# Changing a nanobody against a Marinomonas DUF2384 protein

The target is a DUF2384 domain-containing protein from Marinomonas, possibly a single domain of it.

Target sequence: MTNETAPYLKAITFCISWLADQASDEKWALSDEEVCQLLGGAPLSSWHEWKKMAKDKKQFELNQDVIDRLILLLKIHESIAMSAPSGAIYDFFKRPINHPTFEGKSAKESLLLDNSMDNLNRIMLFFRSRIF

Starting nanobody (the binder), numbered sequentially along the chain: QVQLVETGGGLVQAGGSLRLSCVASGGTSSIRNVGWFRQAPGKERDFVAGILRSNGATYYQDSVKGRFTISRDNAKNTVYLQMNSLKPEDTAVYYCKAVLRGSRPYDENGQVWGRGTLVTVSS

This is the structural model for those sequences.
């Protein structure tokens, strides 16, 4: 095994484990089905397998679309964490935001209604613009 | 309310340096984070550098890393942008922006812009 394989596995293992925890009721409150929607319509069986492989530190692969979506979701979380009041960072993913970008919806609702890469980028860029 | 004034712009030869200042006045305790943006002619306003109030962490656009440094003097309510090794591509109006504390951090009144200062880098 080359060093290039180990960094890839570490990265995707972190991202899957992070999203599994982030989906908890006290954080983003996403069902497994909703997580699959955000991952581009990933099969539920795949999501369960990825979580198991990441937990057991086993090798697995993700296609590039899933990796890109995981990175965007992580960037959304990080941007909210850097721009929102402490203690409310998970709430602001779920709370309707009074801005034309959201049309009366939360980020969660917007992404579940339109899980396109364009919408993921649009929502990420909005929160990133409010850091600075 | 909060007001931001940029100074330090001007004409400089390629390879030269400038230091921009962003002086905040009015309810400055409501300022959370500060960023520098720039707008070249015919282009959109782009992020350059930012600094977090909470821990002083700094962030830079890739094209300016190693050349530009953002810093803060809280006693003077001033944020600086030290620009070294300037290139003609850095020519733009530079804007300071502050993100404000509040219960509605994502509406339009949660941030304030300065009027900008022109930086021209001649080849």

All structures and binding effects here are computed rather than measured, and may be mistaken.

## Asn33Asp and Gln111Leu

The starting nanobody is the first working design. Its Asn33, in CDR1, hydrogen-bonds to the backbone of target Met82 and Ile131 and rests against Phe132, while its Gln111, in CDR3, lies against target Arg130. True or false: with Asn33Asp and Gln111Leu, the binder is no longer predicted to bind as well?

True, predicted binding is far poorer, with no reliable placement on the target. Aspartate cannot donate hydrogen bonds as asparagine does, and leucine removes a polar group beside arginine. Either could be responsible.

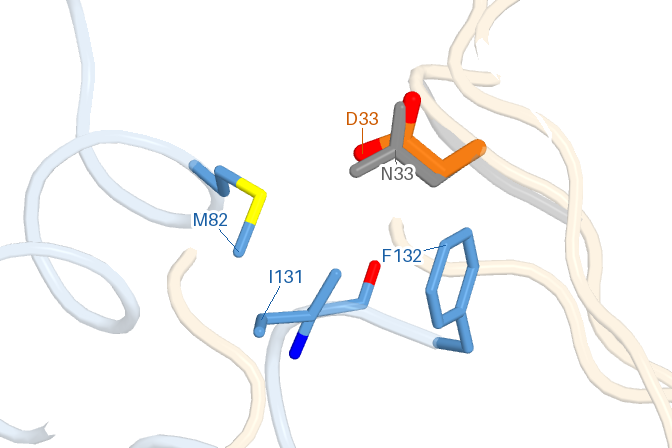
Asn33Asp overlaid on the earlier pose, with the old side chain gray, the new one orange, and target Met82, Ile131 and Phe132 blue. Dashes in these pictures mark polar contacts in a single prediction; the text counts only contacts that most of the models share.

## Tyr106Arg

Binder Tyr106, in CDR3, nestles among target Phe92, Ile97, Phe126, Phe127 and Arg130. Its hydroxyl bonds to Ser83 and its backbone to Arg130. Would dropping Tyr106Arg from the panel mean missing a better predicted binder?

No, drop it; predicted binding declines steeply, and the docking is uncertain. A positive charge probably suits neither this greasy pocket nor the neighboring Arg130.

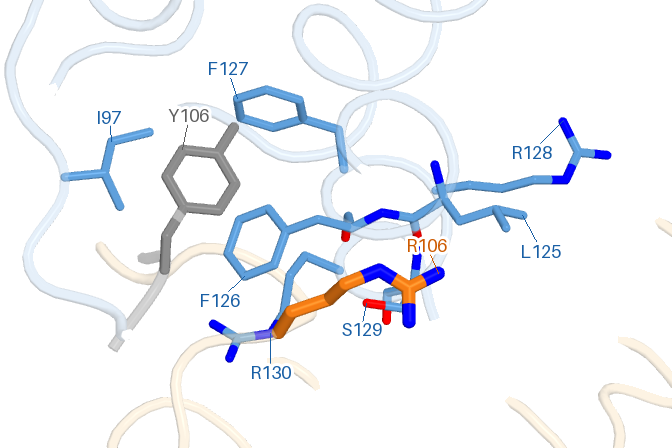
Tyr106Arg overlaid on the earlier pose, near target Phe126, Phe127 and Arg130.

## Asp107Lys

The backbone of binder Asp107, in CDR3, hydrogen-bonds to target Arg130. Does Asp107Lys enhance predicted binding?

No, it greatly reduces it, leaving no dependable model of the complex. Lysine has the same backbone, so the likelier trouble is losing a negative charge and adding a positive one near Arg130.

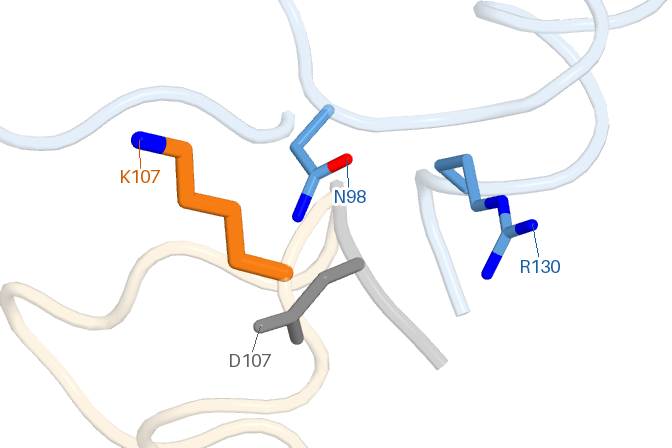
Asp107Lys with target Asn98 and Arg130.

## Val99Ile and Asp107Leu

Binder Val99, in CDR3, presses against target Phe132, and binder Asp107 makes its backbone bond to Arg130. Is the variant with Val99Ile and Asp107Leu expected to bind more tightly than the working design?

No, far less tightly in the prediction, and its position is unresolved. Losing the aspartate is again a plausible cause, though the extra bulk at 99 cannot be excluded here.

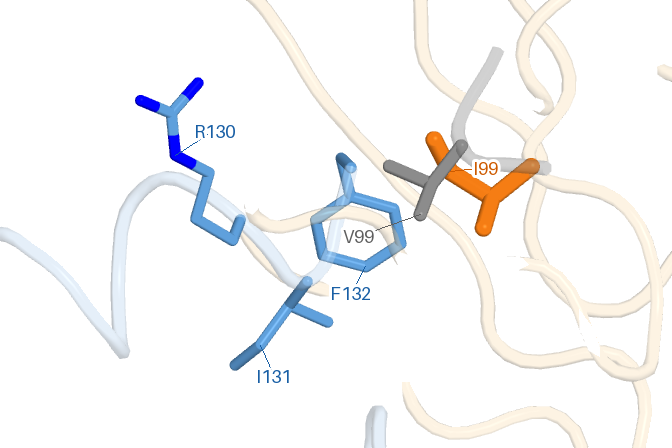
Val99Ile with target Arg130, Ile131 and Phe132.

## Tyr106Arg and Asp107Asn

Binder Tyr106 fills the target's aromatic pocket, and both it and Asp107 hold target Arg130 through their backbones. How do Tyr106Arg and Asp107Asn rate as a modification to predicted binding?

Very harmful, most likely, with no credible bound arrangement. Tyr106Arg is already damaging alone, so this says little about asparagine at 107.

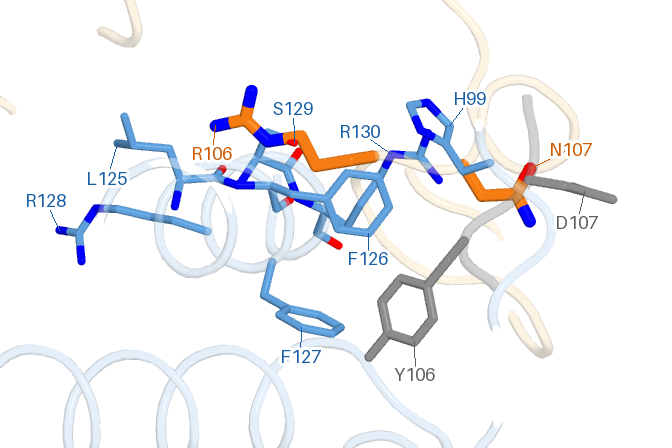
Tyr106Arg and Asp107Asn overlaid on the earlier pose, near target His99, Phe126, Phe127 and Arg130.

## Arg32Lys and Tyr106Gly

Binder Arg32, in CDR1, hydrogen-bonds to the backbone of target Met82 and Ser83, and binder Tyr106 also contacts Ser83 from its pocket. Do Arg32Lys and Tyr106Gly give the target a stronger predicted partner?

No, a much weaker one in the model, which cannot place it with confidence. Glycine would vacate the pocket, and lysine lacks arginine's broad array of hydrogen-bond donors. Their effects cannot be separated.

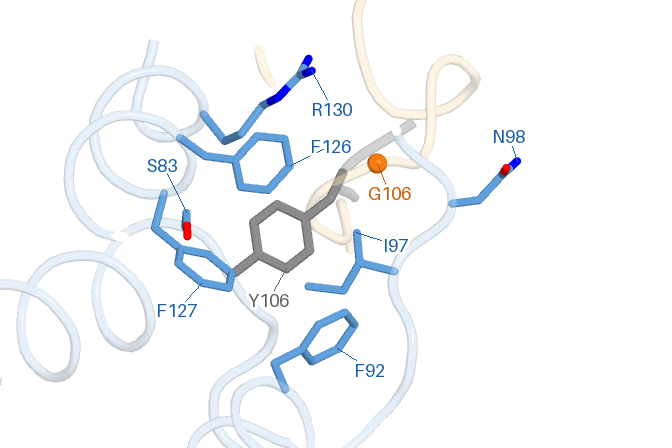
Tyr106Gly with target Ser83, Phe92, Phe126 and Phe127.

## Gly50Ser and Glu108Gln

Binder Gly50, in CDR2, only grazes target Phe132, and binder Glu108, in CDR3, brushes target His99 and Arg130. True or false: with Gly50Ser and Glu108Gln, predicted binding falls below the working design's?

True, it falls far below, and no trustworthy complex emerges. Such light contacts do not explain this. Serine may crowd Phe132, or the lost charge may matter near Arg130.

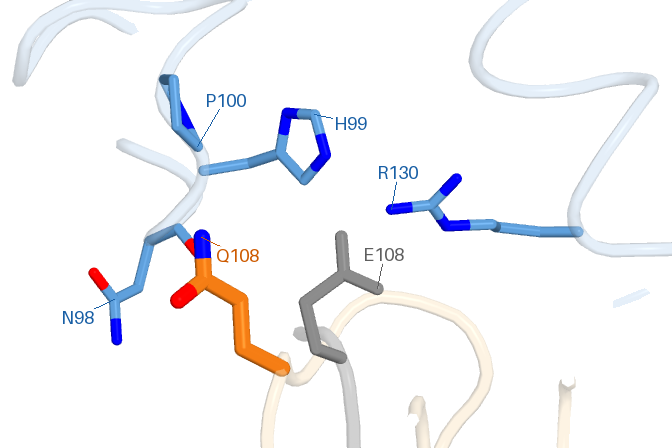
Glu108Gln with target Asn98, His99, Pro100 and Arg130.

## Val99Ile and Tyr106Asp

Binder Val99 touches target Phe132, while binder Tyr106 occupies the pocket lined by Phe92, Phe126 and Phe127. Would skipping Val99Ile with Tyr106Asp mean missing a better predicted binder?

No, it is predicted to bind about the same, so the working design stays. Ile99 still meets Phe132. Asp106 keeps the contact with Phe92 and forms a salt bridge with target Arg95. Binder Arg104 gains contact with target Pro85 and Phe92, though it nears the like-charged Arg95, and the bonds from Arg32 to target Met82 and from Asp107 to Arg130 vanish.

The new contacts apparently offset the emptied pocket. Isoleucine's tolerance here also points toward Asp107Leu as the earlier problem.

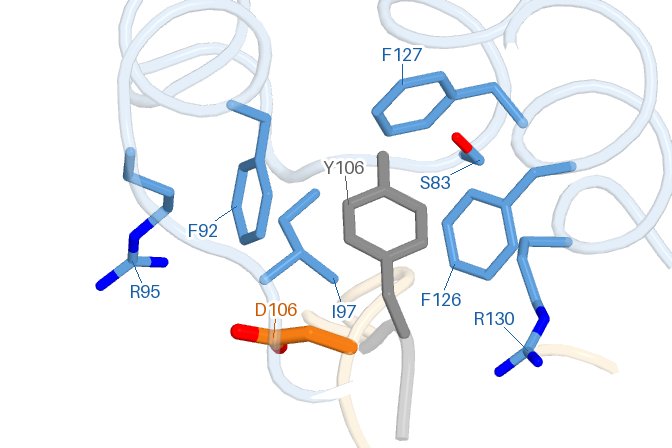
Tyr106Asp with target Ser83, Phe92, Arg95 and Arg130.

## Val34Thr and Ser103Glu

Binder Val34, in CDR1, skims target Phe132, and binder Ser103, in CDR3, has only faint contact with target Phe92 and Arg95. Do Val34Thr and Ser103Glu enhance predicted binding?

Yes, they enhance it, and both enter the working design. Thr34 remains marginal to Phe132, while the backbone of Glu103 hydrogen-bonds to Arg95. A negative charge may help draw the loop toward that arginine, but neither change is tested alone.

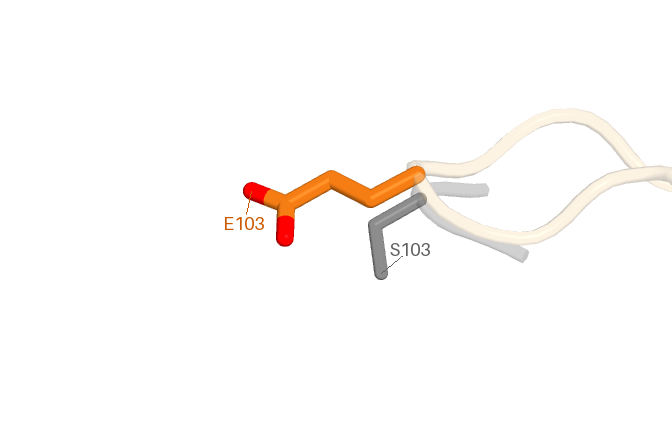
Ser103Glu, with no target residue close enough to be drawn.

## Glu108Asp

In the new working design, Glu108 just reaches target Arg130. Is the Glu108Asp variant predicted to bind more tightly?

No, less tightly in the model. Asp108 still brushes Arg130, but binder Glu103 loses its backbone bond to target Arg95. With charge preserved, the shorter side chain may be shifting the loop.

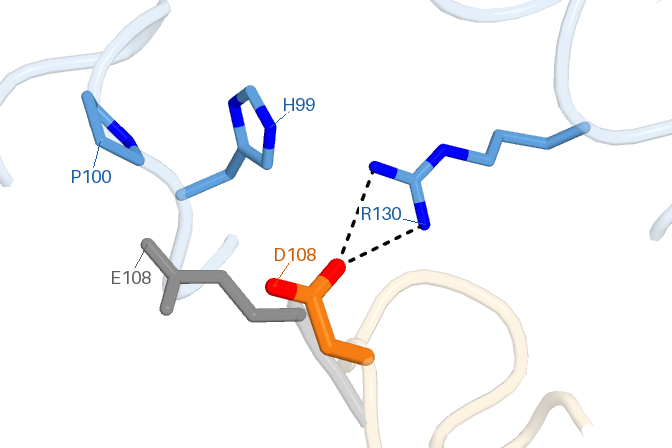
Glu108Asp with target His99, Pro100 and Arg130.

## Tyr106Ile

Binder Tyr106 retains its pocket and its bond to target Ser83, and now also touches Ala84. How does Tyr106Ile rate for predicted binding?

Severely harmful, most likely; the model finds no convincing fit. Greasiness alone seems insufficient. Isoleucine offers neither tyrosine's ring and hydroxyl nor aspartate's alternative link to target Arg95.

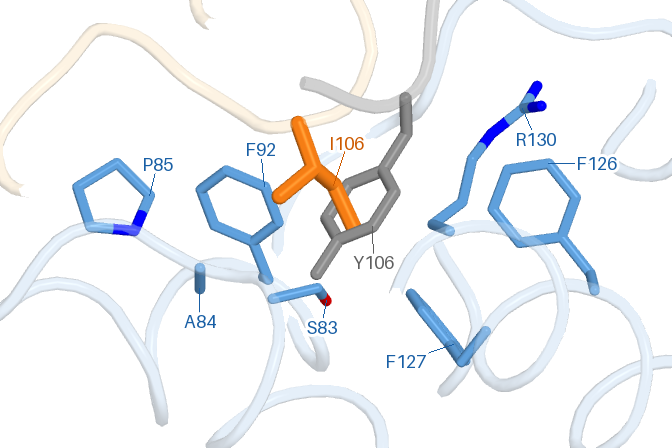
Tyr106Ile with target Ser83, Ala84, Phe92, Phe126 and Phe127.

## Gly50Ala and Glu108Ile

Binder Gly50 and Glu108 lightly touch target Phe132 and Arg130, respectively. Do Gly50Ala and Glu108Ile make a stronger predicted partner than the working design?

No, a far weaker one by prediction, with its placement in doubt. Once again a side chain appears at 50 as the charge disappears at 108, so crowding and electrostatics both remain candidates.

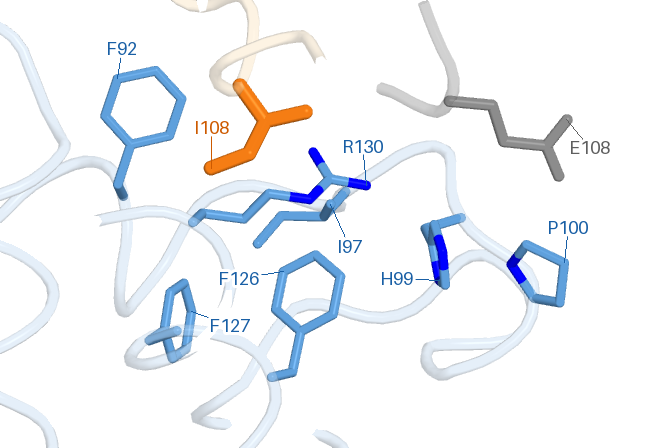
Glu108Ile overlaid on the earlier pose, near target His99, Pro100 and Arg130.

## Tyr106Leu and Gln111Tyr

Binder Tyr106 sits in its pocket, and binder Gln111 now hydrogen-bonds to target Arg130 as well as lying against it. True or false: Tyr106Leu with Gln111Tyr is expected to bind less well than the working design?

True, predicted binding is much worse, and the complex is poorly defined. Leucine may share isoleucine's shortcomings, and tyrosine may be too bulky at 111.

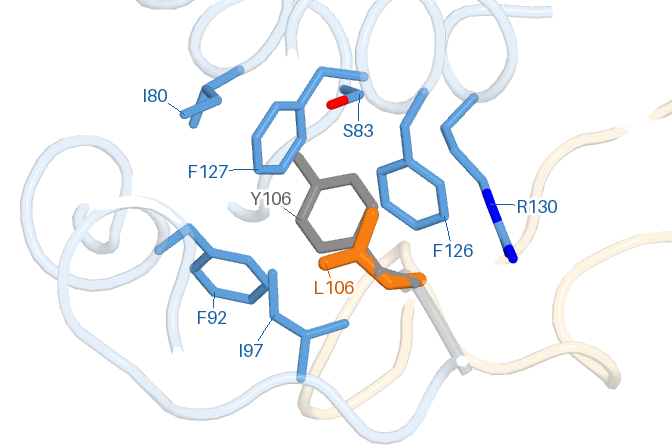
Tyr106Leu with target Ile80, Ser83, Phe92, Phe126 and Phe127.

## Gln111Asn

Binder Gln111 reaches target Arg130 with its amide. Would leaving out Gln111Asn mean missing a better predicted binder?

No, leave it out; predicted binding declines. Asn111 keeps no persistent contact with the target. It carries the same amide on a chain one carbon shorter, so reach probably matters.

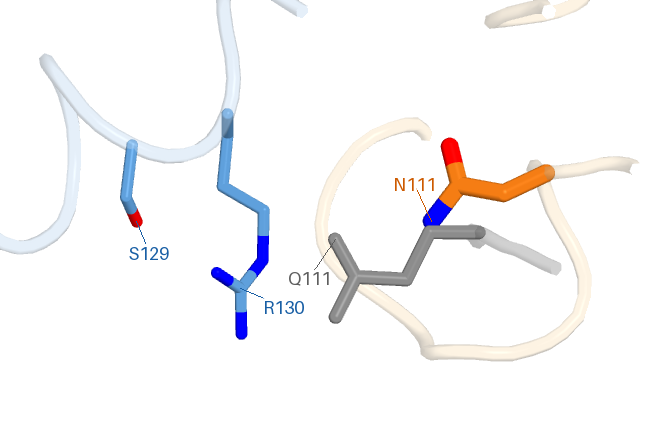
Gln111Asn with target Ser129 and Arg130.

## Glu103Ile and Tyr106Phe

The backbone of binder Glu103 bonds to target Arg95, and the hydroxyl of binder Tyr106 bonds to target Ser83. Do Glu103Ile and Tyr106Phe enhance predicted binding?

No, they reduce it sharply, and no binding mode can be trusted. Phenylalanine keeps the ring without the hydroxyl, while isoleucine removes the charge near Arg95. Either loss could account for it.

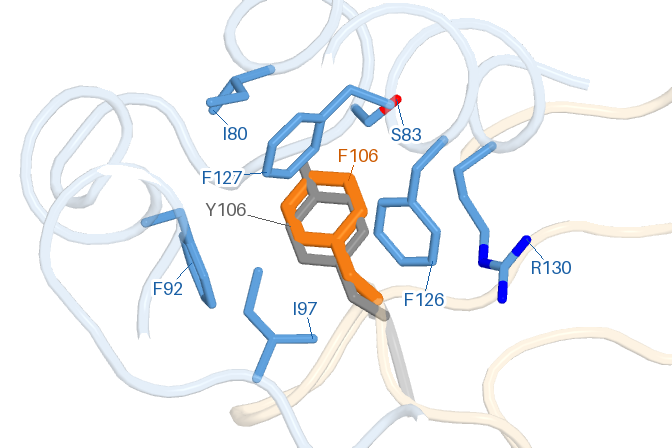
Tyr106Phe with target Ser83, Phe92, Phe126 and Phe127.

## Asn33Thr

Binder Asn33 hydrogen-bonds to the backbone of target Ile131 and leans on Phe132. Is the Asn33Thr variant expected to bind more tightly than the working design?

No, about as tightly in the prediction, and it is not carried forward. Thr33 keeps the Phe132 contact but loses the bond. Binder Arg32 gains bonds to the backbone of target Arg130 and Ile131, and Tyr106 to that of Ala84, which may compensate.

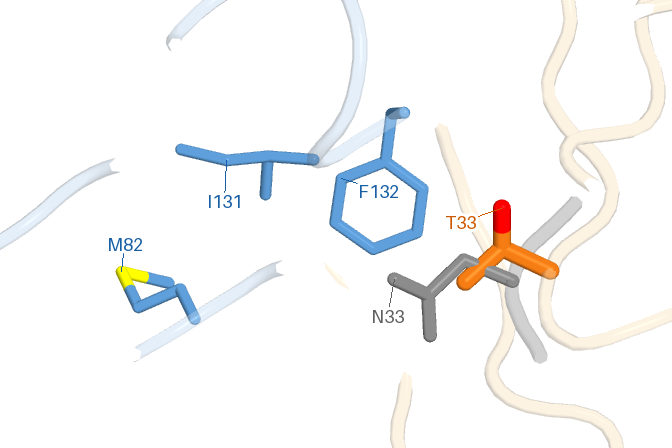
Asn33Thr with target Met82, Ile131 and Phe132.

## Pro105Thr

Binder Pro105, in CDR3, rests on target Phe92, and its backbone bonds to Arg130. How does Pro105Thr rate for predicted binding?

Highly beneficial, most likely, and it joins the working design. Thr105 keeps the backbone bond and lies against Arg130 instead of Phe92. Binder Glu103 trades its backbone bond for a salt bridge with target Arg95, and Arg32 exchanges its bond to target Met82 for bonds to the backbone of Arg130 and Ile131. Tyr106 loses touch with target Ile97. Removing proline's rigid ring may let the loop settle more favorably.

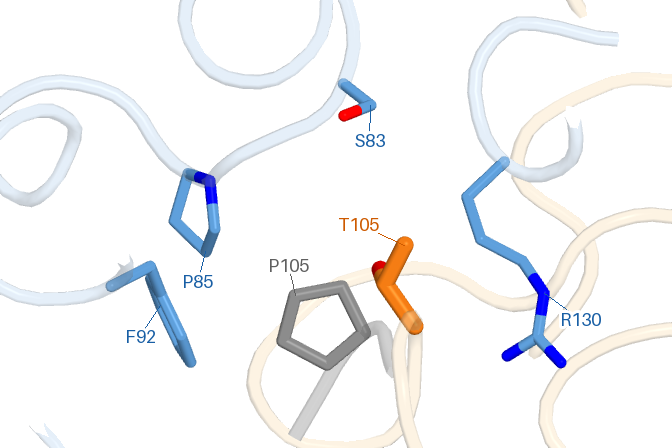
Pro105Thr with target Ser83, Pro85, Phe92 and Arg130.

## What this target wants

The best design carries Val34Thr, Ser103Glu and Pro105Thr. Its interface is modelled with confidence, and it is predicted to bind far better than the start.

Final sequence: QVQLVETGGGLVQAGGSLRLSCVASGGTSSIRNTGWFRQAPGKERDFVAGILRSNGATYYQDSVKGRFTISRDNAKNTVYLQMNSLKPEDTAVYYCKAVLRGERTYDENGQVWGRGTLVTVSS

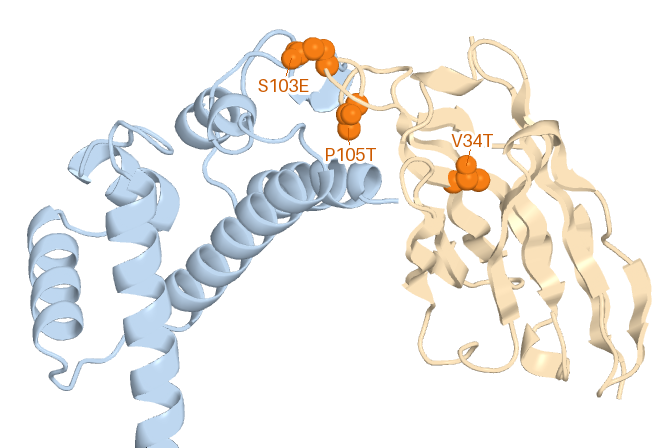
The final complex, with the target pale blue, the binder pale orange and the changed side chains as orange spheres.

The predictions favor enclosing the target's terminal Phe132 with binder Phe37, Phe47, Leu52, Tyr59 and Val99, while Arg32, Asn33 and Lys97 hydrogen-bond to the target's backbone. Threonine is tolerated at 33, as is isoleucine at 99 alongside Asp106. Target Arg130 is held by the backbone of binder residues 105 to 107 and by Gln111, whose length appears important.

In CDR3, the predictions favor threonine over proline at 105, glutamate at 103 facing target Arg95, aspartate at 107, and glutamate at 108 beside target His99 and Pro100. Tyrosine at 106 suits the aromatic pocket and Ser83; the only replacement that holds level is aspartate, which turns to Arg95.

The predictions discourage positive charge at 106 or 107, isoleucine at 106, and shorter side chains at 108 or 111. Removing the loop's acidic groups or enlarging Gly50 also looks risky, though much of that evidence comes from paired changes.